# Reading a nanobody interface with GABARAP

The target was GABA type A receptor-associated protein (GABARAP), and the binder was a 121-residue nanobody. All structures and outcomes here came from computation and were not checked by experiment.

Target sequence: MKFLYKEEHPFEKRRSEGEKIRKKYPDRVPVIVEKAPKARIGDLDKKKYLVPSDLTVGQFYFLIRKRIHLRAEDALFFFVNNVIPPTSATMGQLYQEHHEEDFFLYIAYSDESVYGI

Starting design: EVQLVESGGGLVQAGGFLRLSCELRGSTFSNYASAWFRQAPGKEREFVAGMQGSTTYAEFVKGRFTISRDNAKSTVYLQMSSLKPEDTAIYFCARDLLPWDPSSPSGFQYWGRGTQVTVSS

Backbone model:
Amino acid sequence: MKFLYKEEHPFEKRRSEGEKIRKKYPDRVPVIVEKAPKARIGDLDKKKYLVPSDLTVGQFYFLIRKRIHLRAEDALFFFVNNVIPPTSATMGQLYQEHHEEDFFLYIAYSDESVYGI
Amino acid sequence: EVQLVESGGGLVQAGGFLRLSCELRGSTFSNYASAWFRQAPGKEREFVAGMQGSTTYAEFVKGRFTISRDNAKSTVYLQMSSLKPEDTAIYFCARDLLPWDPSSPSGFQYWGRGTQVTVSS
């Protein structure tokens, strides 16, 4: 998946920051959240978050929906490595399974259930 | 609608004590990151203490102030001791669920109106 954060920040700087933040806040996980290509959905004003490890994916959906001002009937899907994560998983579990070598977890969001359409 | 209500400020003599309180209203989440900032007249708002799992203190207040919380009351406290005249400022509570940097004012979505602390010599 394509993330602007990676284009804007060199790997060594991302890795240094991610490693430092993980050591400083072991009960939270660093997450990059970006809109998927071609998605017809509102923007986030920030893409970099430090998320409680025990927060569920479902709770994180709720918080992101509020930040992009979605109505109850509006669709929202997350993608991690092209897969929709289960809502019952914790953000800590998702991070453990899918964090990248720079110590960040990358999440794309869309109004479509398939990435990139 | 999330609201933060600070209390506990006032006038105190140097060497004195105060406890500031910050109550969160209008949310069912209990894992907010919380921080205290202060602003003296003509100065920029500066970090005092934060709680995001663990606690962090600005260098100038270490050993004198303690941040704590009571989740049953949705309240965060700043226990202030050995107060000095240079601690005189408006103290602001800030809270957010997802802040990247809890020592930066830009990281917080919700802010209290502030409570005045005045330390006389």
């Amino acid at each position: 998946m394509k993330f602007l954060y990676k284009e804007e920040h060199p790997f060594e700087k991302r890795r240094s920051e991610g490693e430092k933040i993980r050591k400083k806040y072991p009960d939270r996980v660093p997450v990059i959240v970006e809109k998927a290509p071609k998605a017809r959905i509102g923007d986030l004003d920030k893409k970099k978050y430090l998320v409680p490890s025990d927060l569920t994916v479902g709770q994180f959906y709720f918080l992101i929906r509020k930040r992009i001002h979605l109505r109850a009937e509006d669709a929202l899907f997350f993608f991690v490595n092209n897969v929709i994560p289960p809502t019952s998983a914790t953000m800590g579990q998702l991070y453990q399974e899918h964090h990248e070598e720079d110590f960040f977890l990358y999440i794309a969001y869309s109004d479509e259930s398939v990435y990139g359409i | 609608e999330v609201q933060l209500v600070e209390s506990g400020g006032g006038l105190v003599q140097a060497g004195g004590f105060l406890r500031l309180s910050c109550e969160l209203r209008g949310s069912t989440f209990s894992n907010y990151a919380s921080a205290w900032f202060r602003q003296a007249p003509g100065k920029e708002r500066e970090f005092v203490a934060g709680m995001q799992g663990s606690t962090t203190y600005a260098e100038f207040v270490k050993g004198r102030f303690t941040i704590s919380r009571d989740n049953a009351k949705s309240t965060v406290y700043l226990q202030m001791s050995s107060l000095k005249p240079e601690d005189t400022a408006i103290y602001f509570c800030a809270r957010d669920l997802l802040p990247w940097d809890p020592s930066s004012p830009s990281g917080f979505q919700y802010w209290g109106r502030g409570t005045q602390v005045t330390v006389s010599s």

Numbering is sequential along each chain rather than following an antibody scheme.

The nanobody made most of its contacts through CDR3. Trp100 lay among the target's Glu17, Ile21, Pro30, Lys48, Tyr49, Leu50 and Phe104, while Leu98 occupied a neighbouring hydrophobic patch. The backbones of binder Asn31 and Leu97 hydrogen-bonded to target Arg28. Each variant was built on, and compared with, the best design so far, called the working design.

## 1. Asp96Glu

In CDR3, Asp96 formed a salt bridge with the target's helical Arg67. Lengthening it to glutamate was predicted to destabilize the complex, so aspartate stayed. The bridge survived, leaving the loss unexplained by contacts, although the shorter acid may fit with less strain.

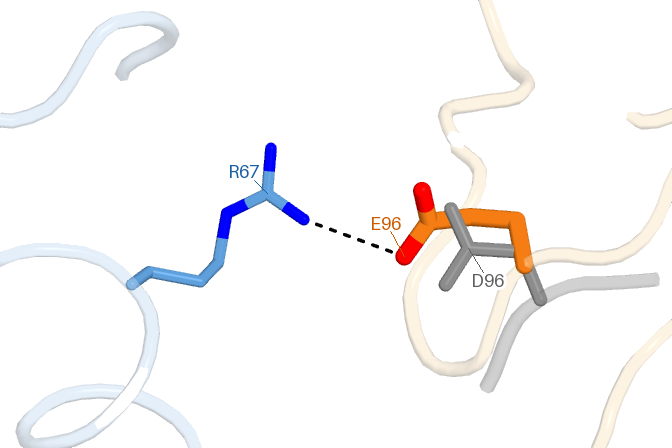
Asp96Glu beside Arg67, with the old side chain gray, the new one orange and target residues blue. The close-ups each come from a single predicted structure, whose polar contacts are dashed; the text follows the consensus of the predictions, so the two can differ.

## 2. Leu98Ala/Gly107Glu

Leu98 rested against target Tyr49, Val51, Phe60, Leu63 and Arg67, its backbone paired with Leu50. Gly107, also in CDR3, had no lasting contact.

Predicted binding improved, and this became the working design. Ala98 kept the target's Tyr49, Val51 and Leu50 and added a backbone hydrogen bond to Lys46. Glu107 formed a salt bridge with that lysine and a backbone hydrogen bond to Arg67, while binder Tyr110 reached target Lys66. The new polar contacts may have outweighed the lost packing, but neither mutation was tried alone.

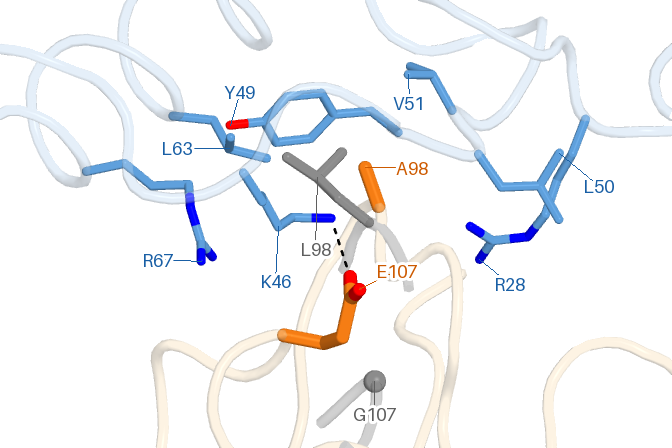
Leu98Ala/Gly107Glu with target Lys46, Tyr49, Leu50, Val51, Leu63 and Arg67.

## 3. Glu107Asp

Glu107 engaged the target's Lys46 and Arg67. Shortening it left predicted binding essentially unchanged, and glutamate was retained. Asp107 kept the salt bridge but lost Arg67, and binder Ser106 replaced Ala98 in hydrogen-bonding to Lys46. Either acid apparently suited this lysine.

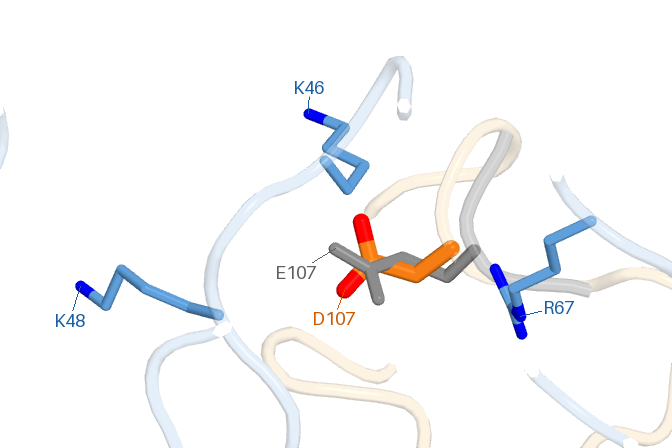
Glu107Asp near target Lys46, Lys48 and Arg67.

## 4. Tyr32Val/Tyr110Asp

Tyr32 in CDR1 only grazed target Arg28, while Tyr110 in CDR3 leaned on and hydrogen-bonded to Lys66. The pair was about level by the score and was not adopted. Val32 remained peripheral, and Asp110 formed a salt bridge with Lys66, perhaps trading one useful contact for another.

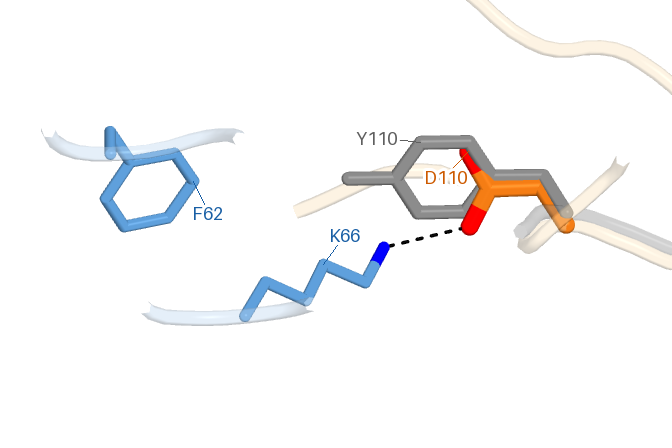
Tyr110Asp near target Phe62 and Lys66.

## 5. Glu107Thr

Threonine replaced the glutamate that paired with target Lys46. By the model, this variant was less likely to bind, and it was dropped. Thr107 made no steady contact and Ala98 lost its bond to Lys46, although binder Gln109 gained one to target Arg67. Threonine was probably too short to engage the lysine without a charge.

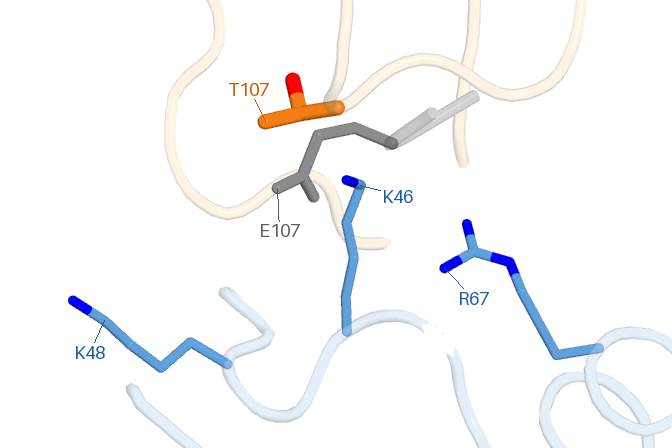
Glu107Thr with target Lys46, Lys48 and Arg67.

## 6. Ala33His/Trp100Glu

Ala33 in CDR1 scarcely reached target Arg28, whereas Trp100 filled the pocket around Ile21, Pro30, Leu50 and Phe104. The variant was far inferior by the score and was discarded. No reliable pose emerged. Placing a charge in a largely hydrophobic pocket was a plausible cause, though histidine may have contributed.

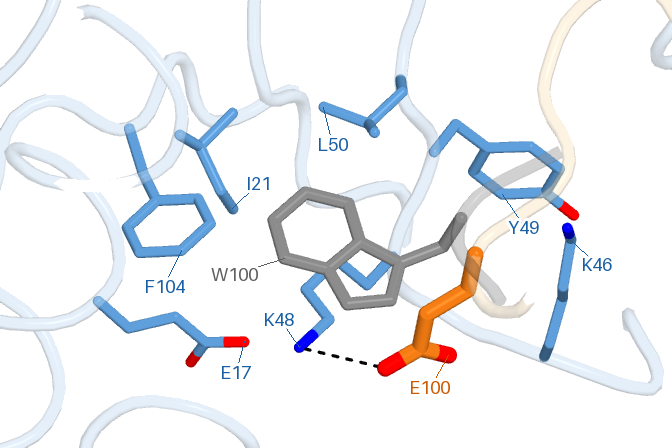
Trp100Glu with target Glu17, Ile21, Lys48, Leu50 and Phe104.

## 7. Gln52Ala/Glu107Gln

Gln52 in CDR2 lay against target Tyr25 and Arg28, and Glu107 paired with Lys46. Predicted binding barely moved, so the working design stood.

Ala52 kept both neighbours. Gln107 still touched Lys46 without a salt bridge, while the binder's Ala98 lost its bond to Lys46 and Tyr110 left Lys66. A long polar side chain may suffice at 107, unless the two mutations offset each other.

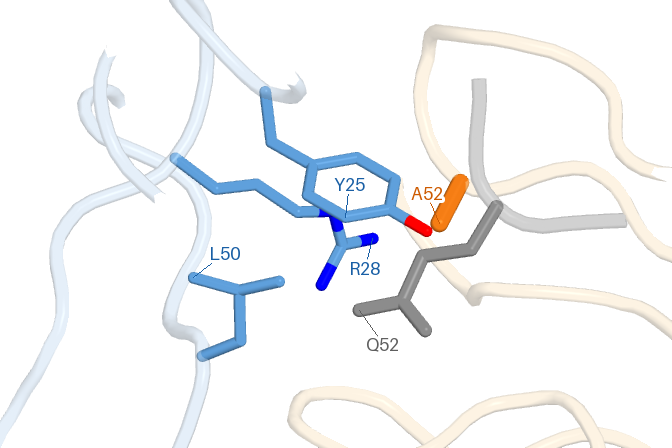
Gln52Ala beside target Tyr25, Arg28 and Leu50.

## 8. Gln52Met

The same glutamine, next to target Tyr25 and Arg28, became methionine. This was predicted to stabilize the complex and was carried forward. The partners were unchanged, but a flexible nonpolar chain may have fitted better against the tyrosine ring and the arginine's aliphatic stem.

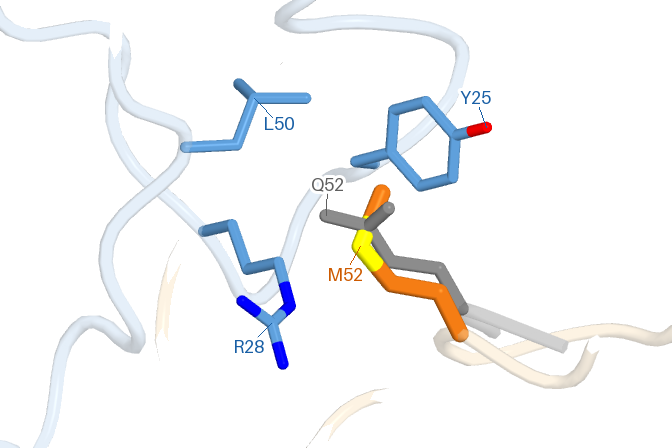
Gln52Met against target Tyr25, Arg28 and Leu50.

## 9. Ala33Met

Ala33 sat just within reach of target Arg28. Methionine here was expected to hurt and was not kept. Met33 packed against the target's Tyr25 and Arg28, while binder Met52 lost Arg28. New backbone bonds, from Met52 to Tyr25 and from Ala98 to Leu50, did not compensate. The methionines probably competed for one surface.

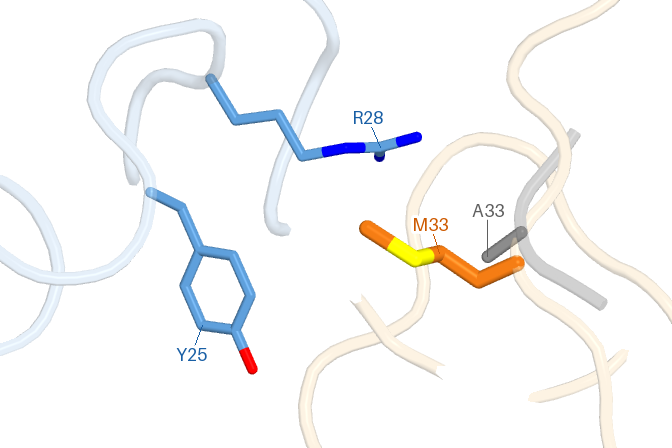
Ala33Met next to target Tyr25 and Arg28.

## 10. Asn31His/Trp100Asp

Asn31 in CDR1 touched target Pro52 and hydrogen-bonded to Arg28 and Asp54, while Trp100 occupied its pocket. Predicted binding was reduced, and the pair was rejected. His31 preserved the asparagine's contacts, but Asp100 retained only target Lys48, now through a salt bridge. That suggested charge pairing could not replace the broad aromatic packing.

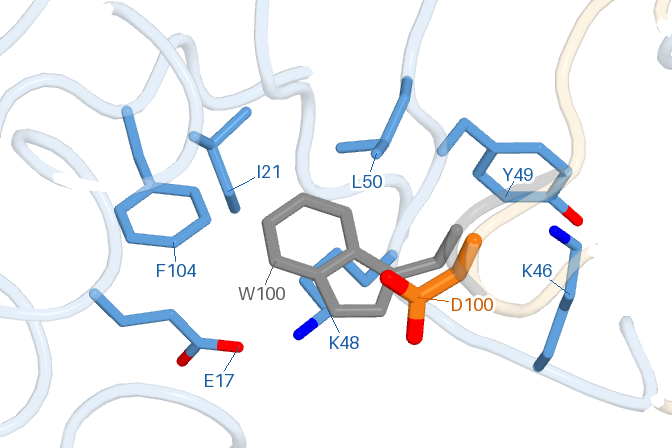
Trp100Asp with target Ile21, Lys48, Leu50 and Phe104.

## 11. Tyr32Thr/Glu107Leu

Tyr32 brushed target Arg28, and Glu107 held its salt bridge to Lys46. The variant was inferior by the score and was set aside. Thr32 stayed marginal, Leu107 merely lay against Lys46, and Ala98 exchanged its bond to Lys46 for one to target Leu50. Losing a polar partner for the lysine was a likely cost, though not an isolated one.

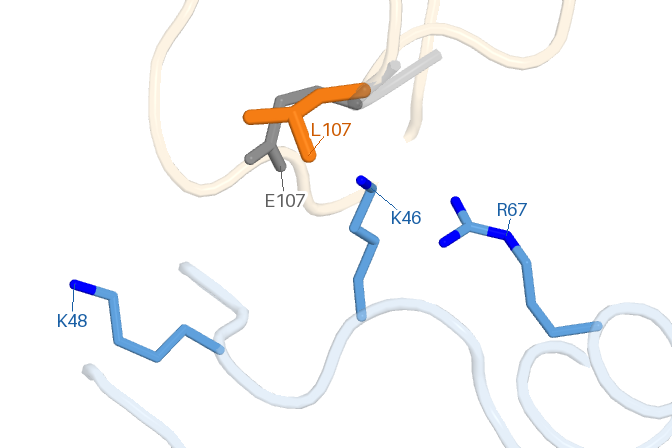
Glu107Leu near target Lys46, Lys48 and Arg67.

## 12. Ala98Trp/Trp100Val

Ala98 contacted target Lys46, Tyr49 and Val51, beside the pocket holding Trp100. The model made this variant far less likely to bind, and it went no further. Its pose was too uncertain to interpret. Tryptophan may have crowded position 98, valine may have underfilled the pocket, or both.

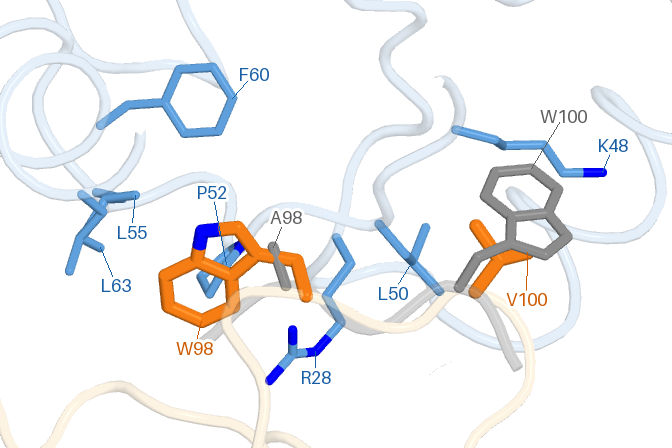
Ala98Trp/Trp100Val with target Arg28, Lys48, Leu50, Phe60 and Leu63.

## 13. Met52Tyr

Met52 rested on target Tyr25 and Arg28. Tyrosine was predicted to destabilize the complex severely, so methionine remained. Tyr52 additionally reached target Leu50, but binder Asn31 lost its backbone bond to Arg28. The rigid ring probably disturbed the arrangement around that arginine.

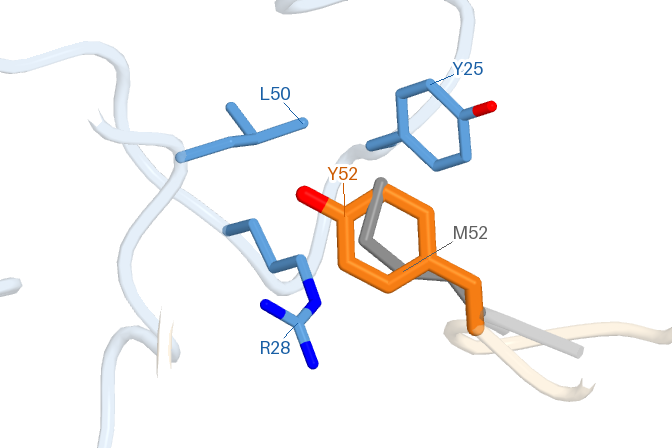
Met52Tyr among target Tyr25, Arg28 and Leu50.

## 14. Tyr110Asp

Tyr110, lying against target Lys66, was now mutated alone. The change was expected neither to help nor to hurt, and tyrosine stayed. Asp110 again made a salt bridge, which seemed worth about as much as the packing it replaced.

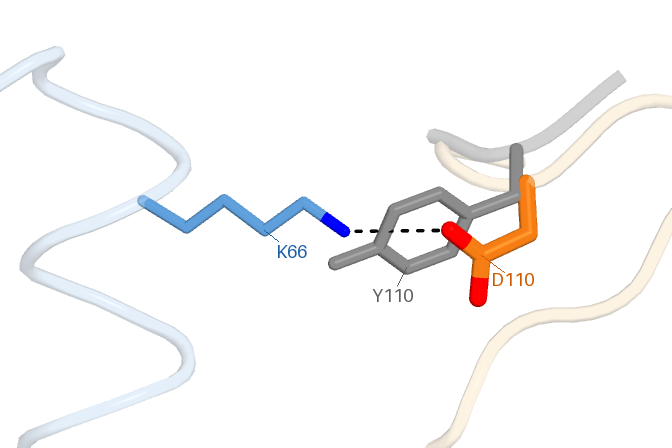
Tyr110Asp beside target Lys66.

## 15. Leu97Met

Leu97 in CDR3 touched target Leu63 and bonded to Arg28 through its backbone. With methionine, predicted binding was much the same, and leucine was kept. Both contacts persisted, as seemed reasonable for a hydrophobic residue of similar size.

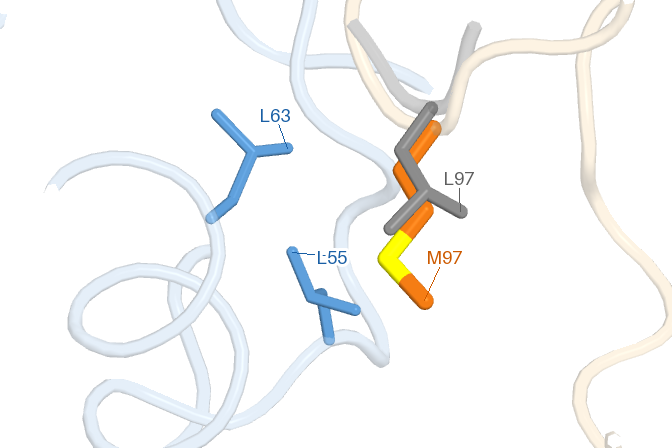
Leu97Met near target Leu55 and Leu63.

## 16. Trp100Phe/Glu107Thr

Trp100 spanned its pocket, and Glu107 paired with target Lys46. The combination was expected to hurt and was not adopted. Phe100 no longer reached target Ile21 or Pro30, Thr107 had no steady partner, and Ala98's backbone bond shifted from Lys46 to Leu50. Because Glu107Thr had already been unfavorable alone, the cost of the smaller ring remained uncertain.

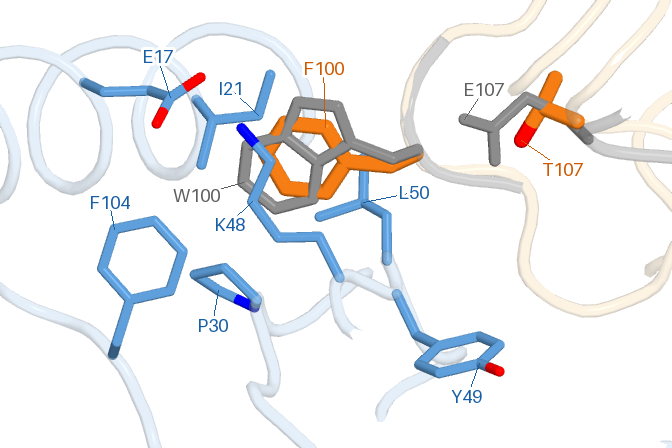
Trp100Phe/Glu107Thr with target Ile21, Pro30, Lys48, Leu50 and Phe104.

## 17. Phe29Leu/Pro102Ile

Phe29 in CDR1 contacted the target's helical Gln59, while Pro102 in CDR3 skimmed Tyr25. This variant was superior by the score and became the working design. Leu29 only grazed target Leu55 and Gln59, and Ile102 had no persistent contact, so the contacts did not explain the gain.

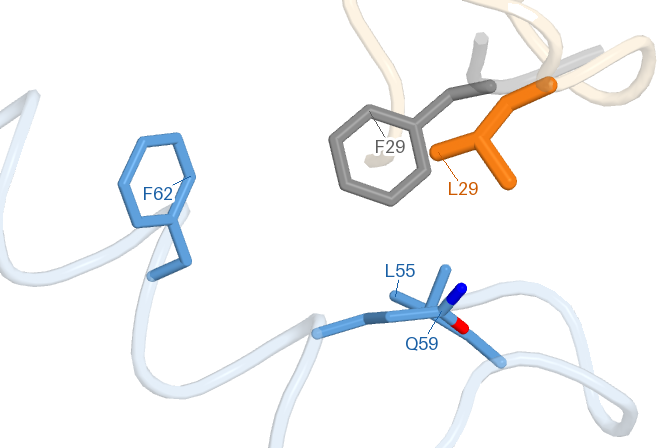
Phe29Leu near target Leu55, Gln59 and Phe62.

## The resulting design

The best design carried Phe29Leu/Gln52Met/Leu98Ala/Pro102Ile/Gly107Glu. It was far superior to the start by the score, and its interface was modelled with confidence.

Final sequence: EVQLVESGGGLVQAGGFLRLSCELRGSTLSNYASAWFRQAPGKEREFVAGMMGSTTYAEFVKGRFTISRDNAKSTVYLQMSSLKPEDTAIYFCARDLAPWDISSPSEFQYWGRGTQVTVSS

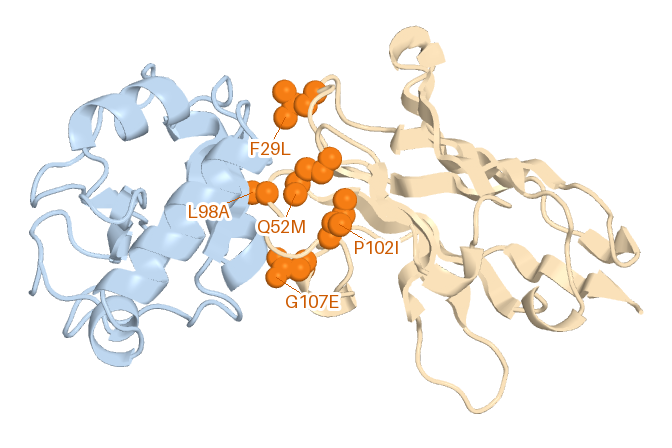
The final complex, with the target pale blue, the binder pale orange and side chains differing from the start as orange spheres.

## What the target wants

The predictions favored tryptophan at binder position 100, filling the pocket around target Ile21, Pro30, Leu50 and Phe104. Every variant replacing it fared worse, although each carried a second mutation. Alanine was sufficient at 98, against target Tyr49 and Val51, and leucine or methionine served at 97, against Leu63.

Around this hydrophobic core, the target's basic residues were best met by aspartate at binder position 96 for Arg67 and an acid, or possibly glutamine, at 107 for Lys46. Position 110 accepted tyrosine or aspartate opposite Lys66.

At target Tyr25 and Arg28, the predictions favored flexible methionine at binder position 52 and a small residue at 33, with the backbone bonds from 31 and 97 to Arg28 intact. They argued against tyrosine at 52, methionine at 33, glutamate at 96, threonine at 107, and small or acidic residues at 100.